# Designing a minibinder against SufE

A lone cysteine, set in a loop, marks this site on the cysteine desulfuration protein SufE from Myxococcia. The site also takes in neighboring loops and a helical patch of leucines and isoleucine, bordered by positively charged side chains.

Target sequence: MTEVLPTSLQSQLALLSDAPDRRQKLLTLIQQADTLPPIPPSFETSAELVPGCTVKVRLDAYIEDGKIYYVGDADAKLIRGVLALLIKGMSGLTPEEIASIPPDFISTLGVQQSVMPGRTNSLFNIFRRMQALATQHTT

The starting minibinder, 67 residues long: MSRKNRRARRRARRLRRRFGRKRGGEEDRELAKVIIELLDEAMEKDYEDPEAYISELEELVRELERK

Modelled complex:
């Protein structure tokens, strides 16, 4: 049973799925990585490493007007690119919307699009951390 | 270090030397930096299935070189 992804997340993922080949998918991720701002100073202490990632990834989140917003960084260019897509696609959603996102798209990013060899487990751990942060901010 | 990891690291090192000799414009240089990062990671870290990882990298490089 396949559930619908939030429109904001679908739009970000379309940047990769609409790319015509692996070269363009990689260039898209490189460009996206360059859009990820540094973690703000106010989050430097609270932004924790995501466990189980082969490279260092830090994440944190905050709530504004009932919506969750993510900040993060990564030590690898391609991971930073995916992180930028996820942050853009998942920020501005409610924690309930985040909790309802099915993880199936992560396998597509890691395996079916073949843009990040060997990174599927790291991508799942990043996504799980983003969902866990949303849960920390619920009821 | 496992035998699979040693073989995979040797394959990654050879691929890195060959790929590192390529020249091109700005996009090709950015792609090369990313591929080198992946190859350096493959040479430095232990993986559950290192031969699968290096095989994926080899395939990716071949596809990039066809252009």
């Amino acid at each position: 049973m396949t559930e619908v992804l939030p429109t904001s997340l679908q739009s970000q993922l379309a940047l990769l799925s609409d790319a015509p080949d692996r070269r363009q998918k990689l260039l898209t991720l490189i460009q996206q990585a360059d859009t990820l701002p540094p973690i703000p100073p106010s989050f430097e202490t609270s932004a924790e490493l995501v466990p189980g990632c082969t490279v260092k990834v830090r994440l944190d989140a905050y709530i504004e007007d009932g919506k969750i917003y993510y900040v993060g960084d990564a030590d690898a260019k391609l991971i930073r690119g995916v992180l930028a897509l996820l942050i853009k696609g998942m920020s501005g959603l409610t924690p309930e919307e985040i909790a309802s996102i099915p993880p199936d798209f992560i396998s597509t990013l890691g395996v079916q699009q073949s843009v990040m060899p060997g990174r599927t487990n790291s991508l799942f751990n990043i996504f799980r951390r983003m969902q866990a942060l949303a849960t920390q901010h619920t009821t | 270090m496992s035998r699979k990891n040693r073989r995979a690291r040797r394959r990654a090192r050879r691929l890195r030397r060959r790929f590192g000799r390529k020249r091109g414009g700005e996009e090709d240089r950015e792609l090369a930096k990313v591929i080198i990062e992946l190859l350096d990671e493959a040479m430095e870290k232990d993986y559950e299935d290192p031969e699968a990882y290096i095989s994926e990298l080899e395939e990716l490089v071949r596809e990039l070189e066809r252009k």

All structures and effects on binding described here come from prediction, not from experiment. Each trial makes substitutions in the template, meaning the best binder design so far.

1. D28G+E37D+K45Y+Y47L weakens predicted binding. In the template, Asp28 of helix 2 forms a salt bridge with target Arg23, and loop residue Lys45 hydrogen-bonds to the backbone of target Thr54, while Glu37 and Tyr47 only graze the site. The variant cannot be placed reliably, so the loss of those polar links is just a plausible cause.

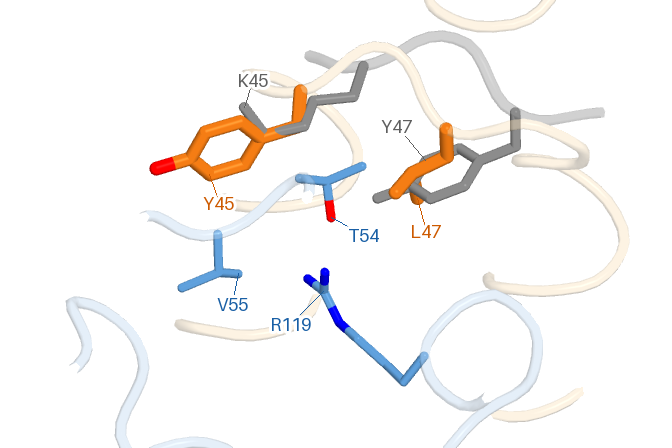
K45Y+Y47L near target Thr54, Val55 and Arg119, with old side chains gray, new ones orange and target residues blue. Dashes in these pictures mark polar contacts in a single prediction; the text follows the consensus of the predictions, so the two can differ.

2. E37F+L57A+E63K is computed to be strongly unfavorable. Binder Glu37 and Leu57 have little or no target contact, but Glu63 in helix 3 pairs with target Arg22. No dependable pose emerges. Lysine may repel that arginine, and alanine may loosen the binder's own core.

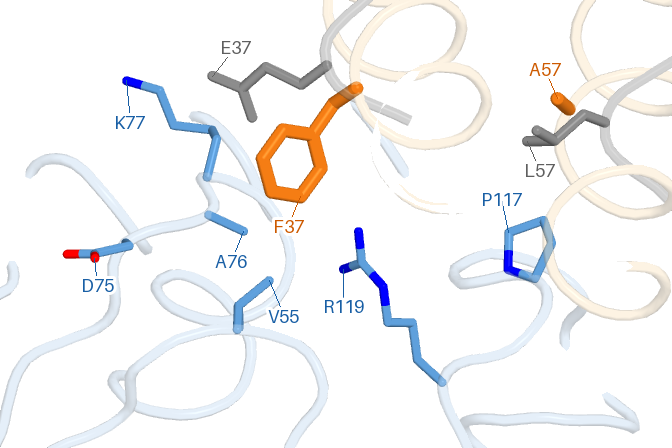
E37F+L57A, laid onto the template's pose, with target Asp75, Lys77 and Pro117.

3. With D28S+E41A+E56F+L57F, predicted binding is reduced. Binder Asp28 and Glu41 give up the charges that pair with target Arg23 and Arg119, and rings replace Glu56, which rests on target Pro117, and Leu57. The variant's placement is uncertain, and the four effects cannot be separated.

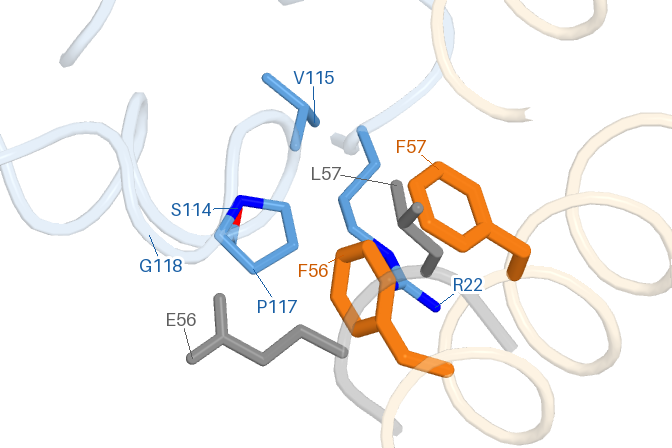
E56F+L57F beside target Arg22, Val115 and Pro117.

4. The calculation disfavors E30W+E56L+L64K. In the template, Glu30 brushes target Ile30, Glu56 meets target Pro117, and Leu64 lies against target Arg23 and Leu26. A lysine would probably sit badly between an arginine and a leucine, though there is no trustworthy pose to confirm it.

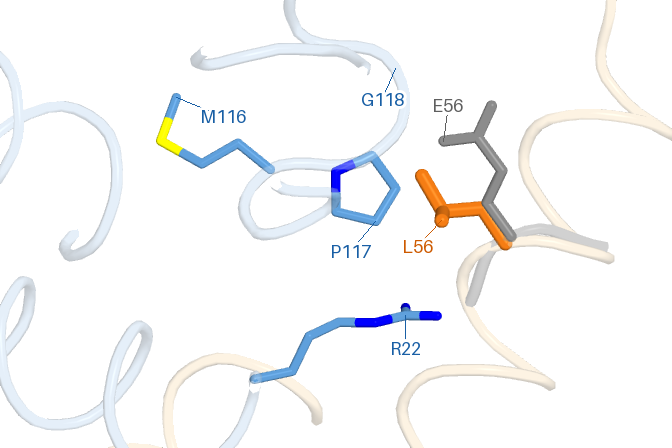
E56L, laid onto the template's pose, with target Arg22, Met116 and Pro117.

5. L31F+E56F+L60F makes predicted binding stronger. Like the leucines they replace, Phe31 in helix 2 contacts target Arg23, Leu26 and Leu27, and Phe60 in helix 3 contacts target Arg22 and Leu26. Phe56 keeps target Pro117 and also reaches Leu26 and Val115. The pose shifts, bringing binder Leu38, Lys45 and Glu48 to target Leu26, Asp75 and Ser122, respectively. The rings likely cover the nonpolar patch more fully, although none can be credited alone. This variant becomes the template.

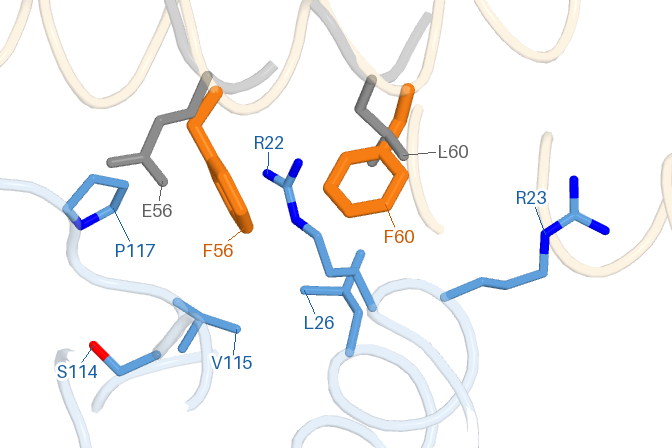
E56F+L60F with target Arg22, Leu26, Val115 and Pro117, the old binder laid onto the new pose.

6. Predicted binding is much weaker with R16K+D46E+F56E+R66S. Binder Arg16 and Arg66 make no lasting target contact, and Asp46 makes very little. Suspicion therefore falls on exchanging Phe56 for a charge beside target Leu26, Val115 and Pro117, but the model finds no convincing arrangement to inspect.

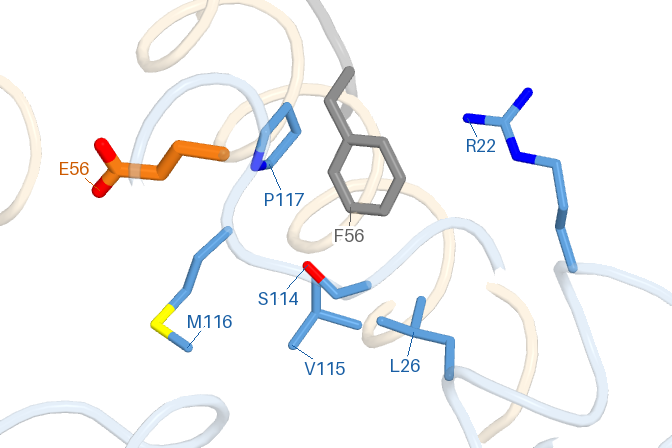
F56E, laid onto the template's pose, with target Leu26, Val115 and Pro117.

7. F31L+V34A+L38R+E59P is strongly disfavored by the calculation. In the template, Phe31, Val34 and Leu38 form a nonpolar stripe over target Leu26, Leu27, Ile30 and Leu78, and Glu59 pairs with target Arg22. The variant has no reliable pose. Shrinking the stripe, putting a charge in it and introducing a helix-breaking proline could each contribute.

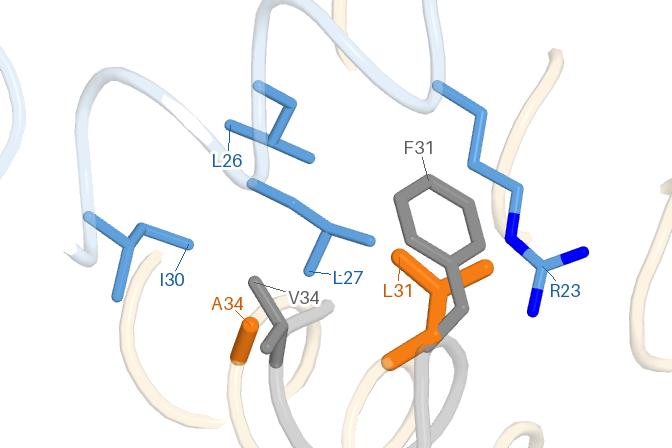
F31L+V34A beside target Arg23, Leu26, Leu27 and Ile30.

8. K22I improves predicted binding. Neither lysine nor isoleucine at this binder loop position holds a contact with the target. Elsewhere, binder Glu41 gains contact with target Lys77 and a salt bridge to Arg80. Binder Leu38 trades target Leu26 and Leu78 for Ile30, which binder Val34 leaves. The effect seems indirect, and these exchanges do not clearly explain it. Ile22 joins the template.

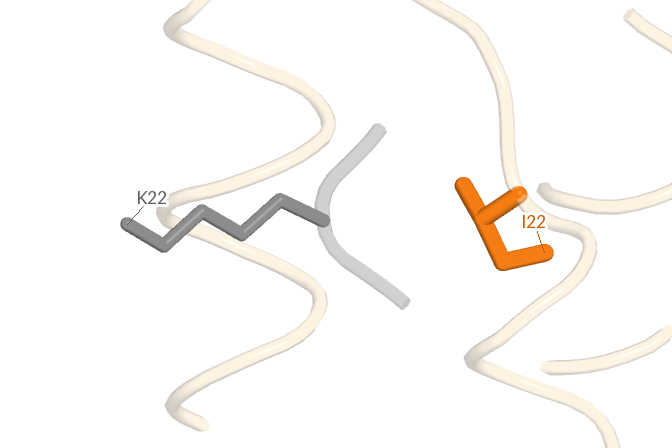
K22I, the old binder laid onto the new pose, with no target residue close enough to draw.

9. I36R+E48D+D49E+E59S is computed to be favorable. Binder loop residues 48 and 49 previously meet target Thr54 backbone to backbone. Now Asp48 hydrogen-bonds to both the backbones and side chains of target Thr54 and Ser122, while Glu49 rests on target Gly118. Ser59 replaces the salt bridge to target Arg22 with a hydrogen bond, and position 36 stays off the interface. Binder Val34 and Leu38 recover the contacts lost in trial 8, as the link to target Arg80 disappears. The short aspartate may fit its polar partners especially well, but it is not tested alone. All four substitutions are carried forward.

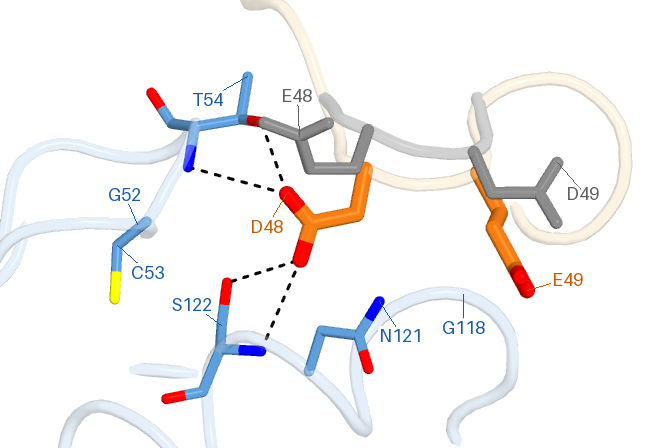
E48D+D49E with target Cys53, Thr54, Gly118 and Ser122, the old binder laid onto the new pose.

10. F31V+L38N+K45M sharply reduces predicted binding. Template Phe31 covers target Arg23, Leu26 and Leu27, template Leu38 touches target Leu26, Lys77 and Leu78, and Lys45 lies on target Asp75. A small valine and a polar asparagine would presumably cover the leucines poorly, though the variant's position is unresolved.

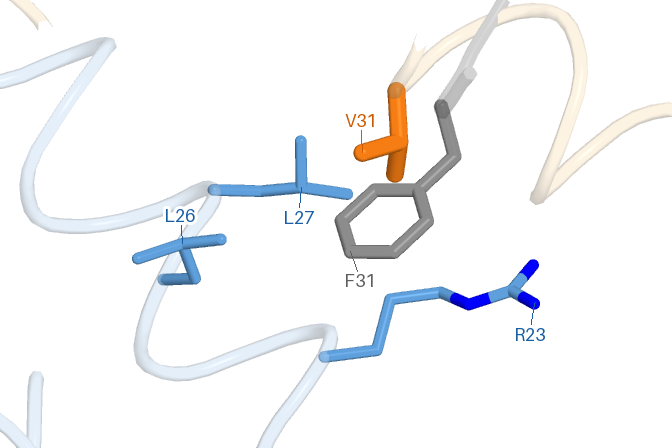
F31V, laid onto the template's pose, with target Arg23, Leu26 and Leu27.

11. For L38M+E49N+F56D+S59Y, predicted binding is weaker. The binder adopts a different pose. Asp56 leaves the phenylalanine's nonpolar niche to pair with target Arg23 and touch Leu27, while Tyr59 moves from target Arg22 to Leu27 and Ile30. Met38 now meets target Arg23, and Asn49 loses target Gly118. The new contacts apparently fail to make up for the old arrangement.

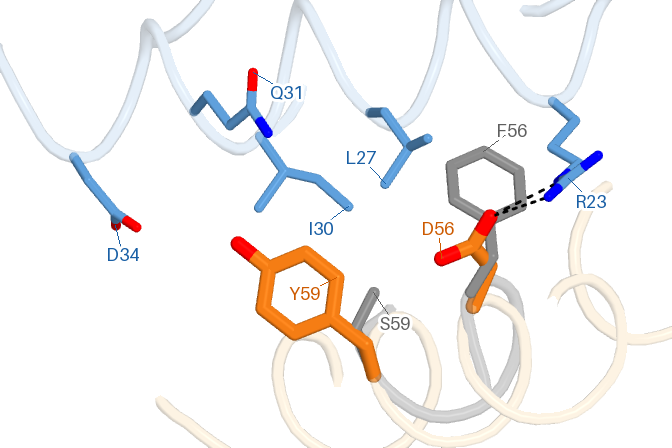
F56D+S59Y with target Arg23, Leu27 and Ile30, the old binder laid onto the new pose.

12. E27R+E49Q+E63A is computed to be unfavorable. Where binder Glu27 only skims target Arg23, Arg27 makes a backbone hydrogen bond but brings two positive charges together. Ala63 loses the salt bridge to target Arg22. Gln49 swaps target Gly118 for a hydrogen bond to Arg119, and although other loop contacts form, binder Asp48 loses its bonds to target Thr54 and the Ser122 side chain. Both poorer charge matching and the rearranged loop may be responsible.

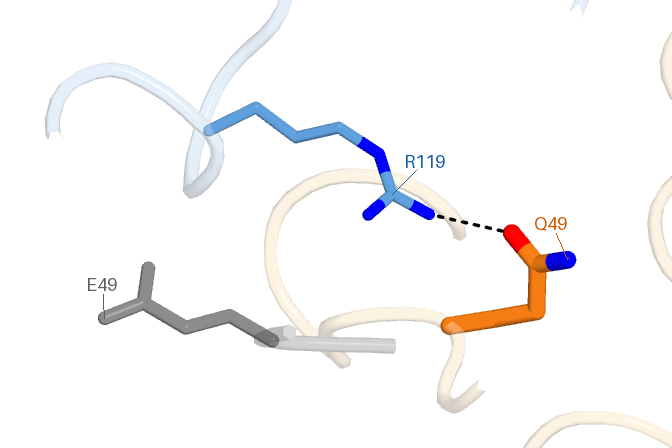
E49Q with target Arg119, the old binder laid onto the new pose.

13. K45G+D46E+Y47F, all in one binder loop, reduces predicted binding. Gly45 loses the lysine's contact with target Asp75, Glu46 remains marginal, and Phe47 keeps target Arg119 but lets go of Val55. The thinner contact, perhaps with added flexibility from glycine, could account for the result.

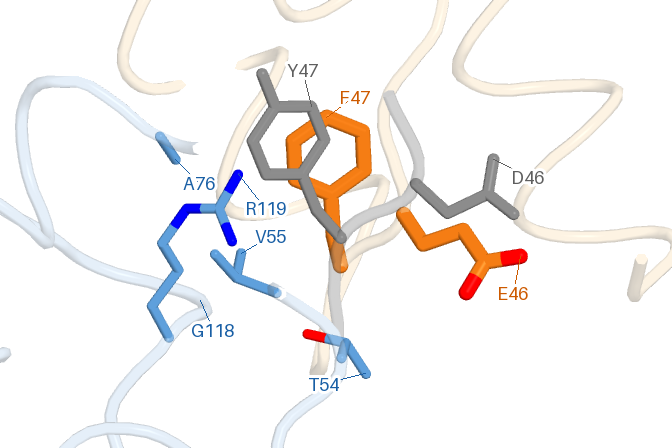
D46E+Y47F beside target Thr54, Val55 and Arg119.

14. M43E leaves predicted binding essentially unchanged. This helix 2 position has no persistent target contact with either side chain, which probably explains why it tolerates a charge. The template keeps Met43.

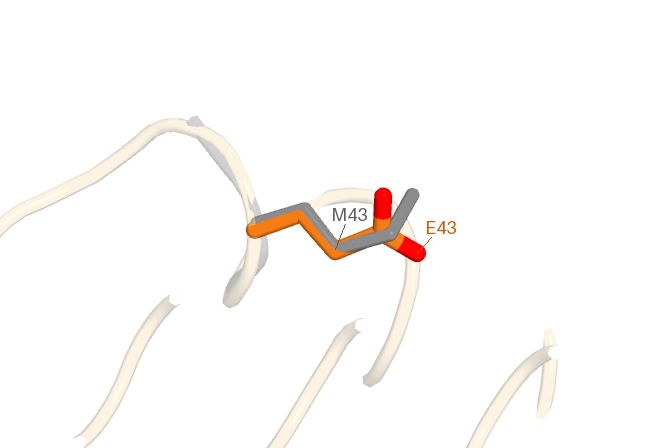
M43E, with no target residue close enough to draw.

15. The calculation strongly disfavors E41I. Glu41 in helix 2 lies against target Ala76 and hydrogen-bonds to the backbone of target Lys77. Isoleucine has no side-chain group to accept that bond and hardly reaches Lys77. A new salt bridge from binder Glu37 to the same lysine does not compensate. As a single substitution, this trial points directly to position 41 and suggests that its backbone bond matters.

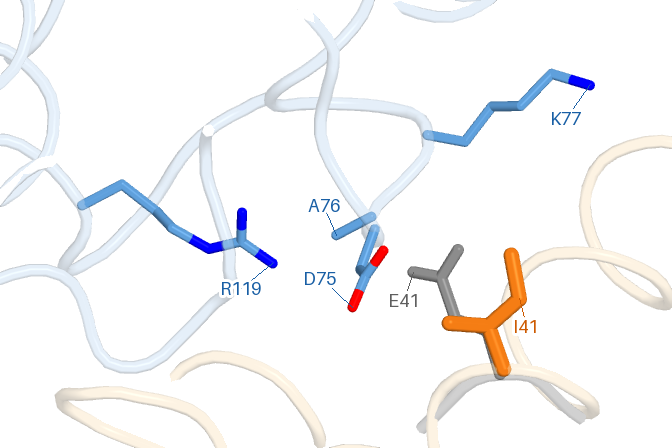
E41I beside target Asp75, Ala76, Lys77 and Arg119.

16. With F31L+Y53P+F60I, predicted binding is far weaker. Leu31 and Ile60 retain the partners of the rings they replace, and Leu31 even adds target Ile30. Pro53, however, loses the tyrosine's contacts with target Leu78 and Arg119 and merely brushes Pro117. Binder Leu38, Lys45 and Asp48 also lose contacts. Proline may distort helix 3, though the smaller side chains at 31 and 60 could share the blame.

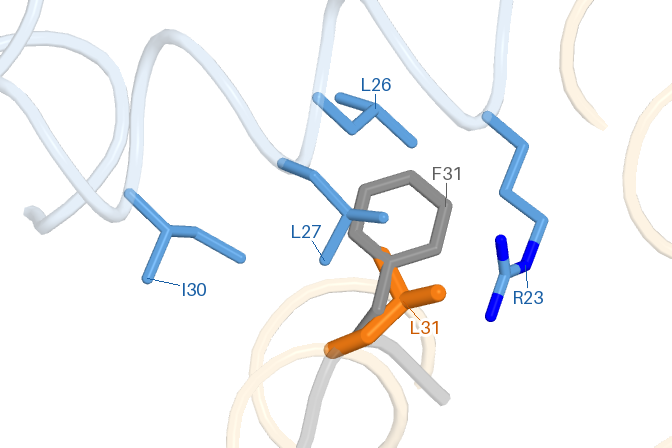
F31L with target Arg23, Leu26, Leu27 and Ile30, the old binder laid onto the new pose.

The best design overall is the template from trial 9, which carries K22I+L31F+I36R+E48D+D49E+E56F+E59S+L60F. Its predicted binding is far stronger than that of the starting design, and its interface is modelled with confidence.

Final sequence: MSRKNRRARRRARRLRRRFGRIRGGEEDREFAKVIRELLDEAMEKDYDEPEAYISFLESFVRELERK

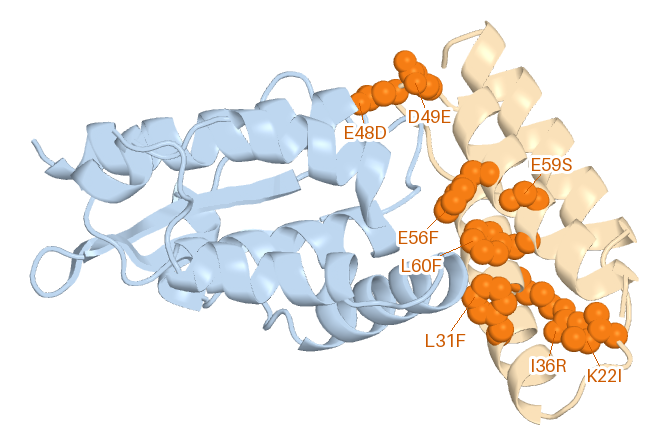
The whole final complex, with the target pale blue, the binder pale orange and side chains that differ from the start as orange spheres.

Against this target, the predictions favor a broad nonpolar face built from two helices. Binder Phe31, Phe56 and Phe60, introduced as a group, converge on target Leu26. Binder Val34, Leu38 and Tyr53 extend the cover to target Ile30 and Leu78.

Around that face, they favor acidic side chains that accept hydrogen bonds. The clearest case is binder Glu41 at the backbone of target Lys77, with less direct support for Asp48 at target Thr54 and Ser122. Binder Asp28 and Glu63 complement target Arg23 and Arg22, and binder Lys45 and Tyr47 add loop contacts. Away from the interface, isoleucine is preferred to lysine at binder position 22, for unclear reasons.

The predictions argue most directly against replacing binder Glu41 with a nonpolar side chain. On the weaker evidence of combined substitutions, they also discourage smaller side chains at 31, polar or charged ones at 38 and 56, positive charges facing target Arg22 and Arg23, and proline in helix 3.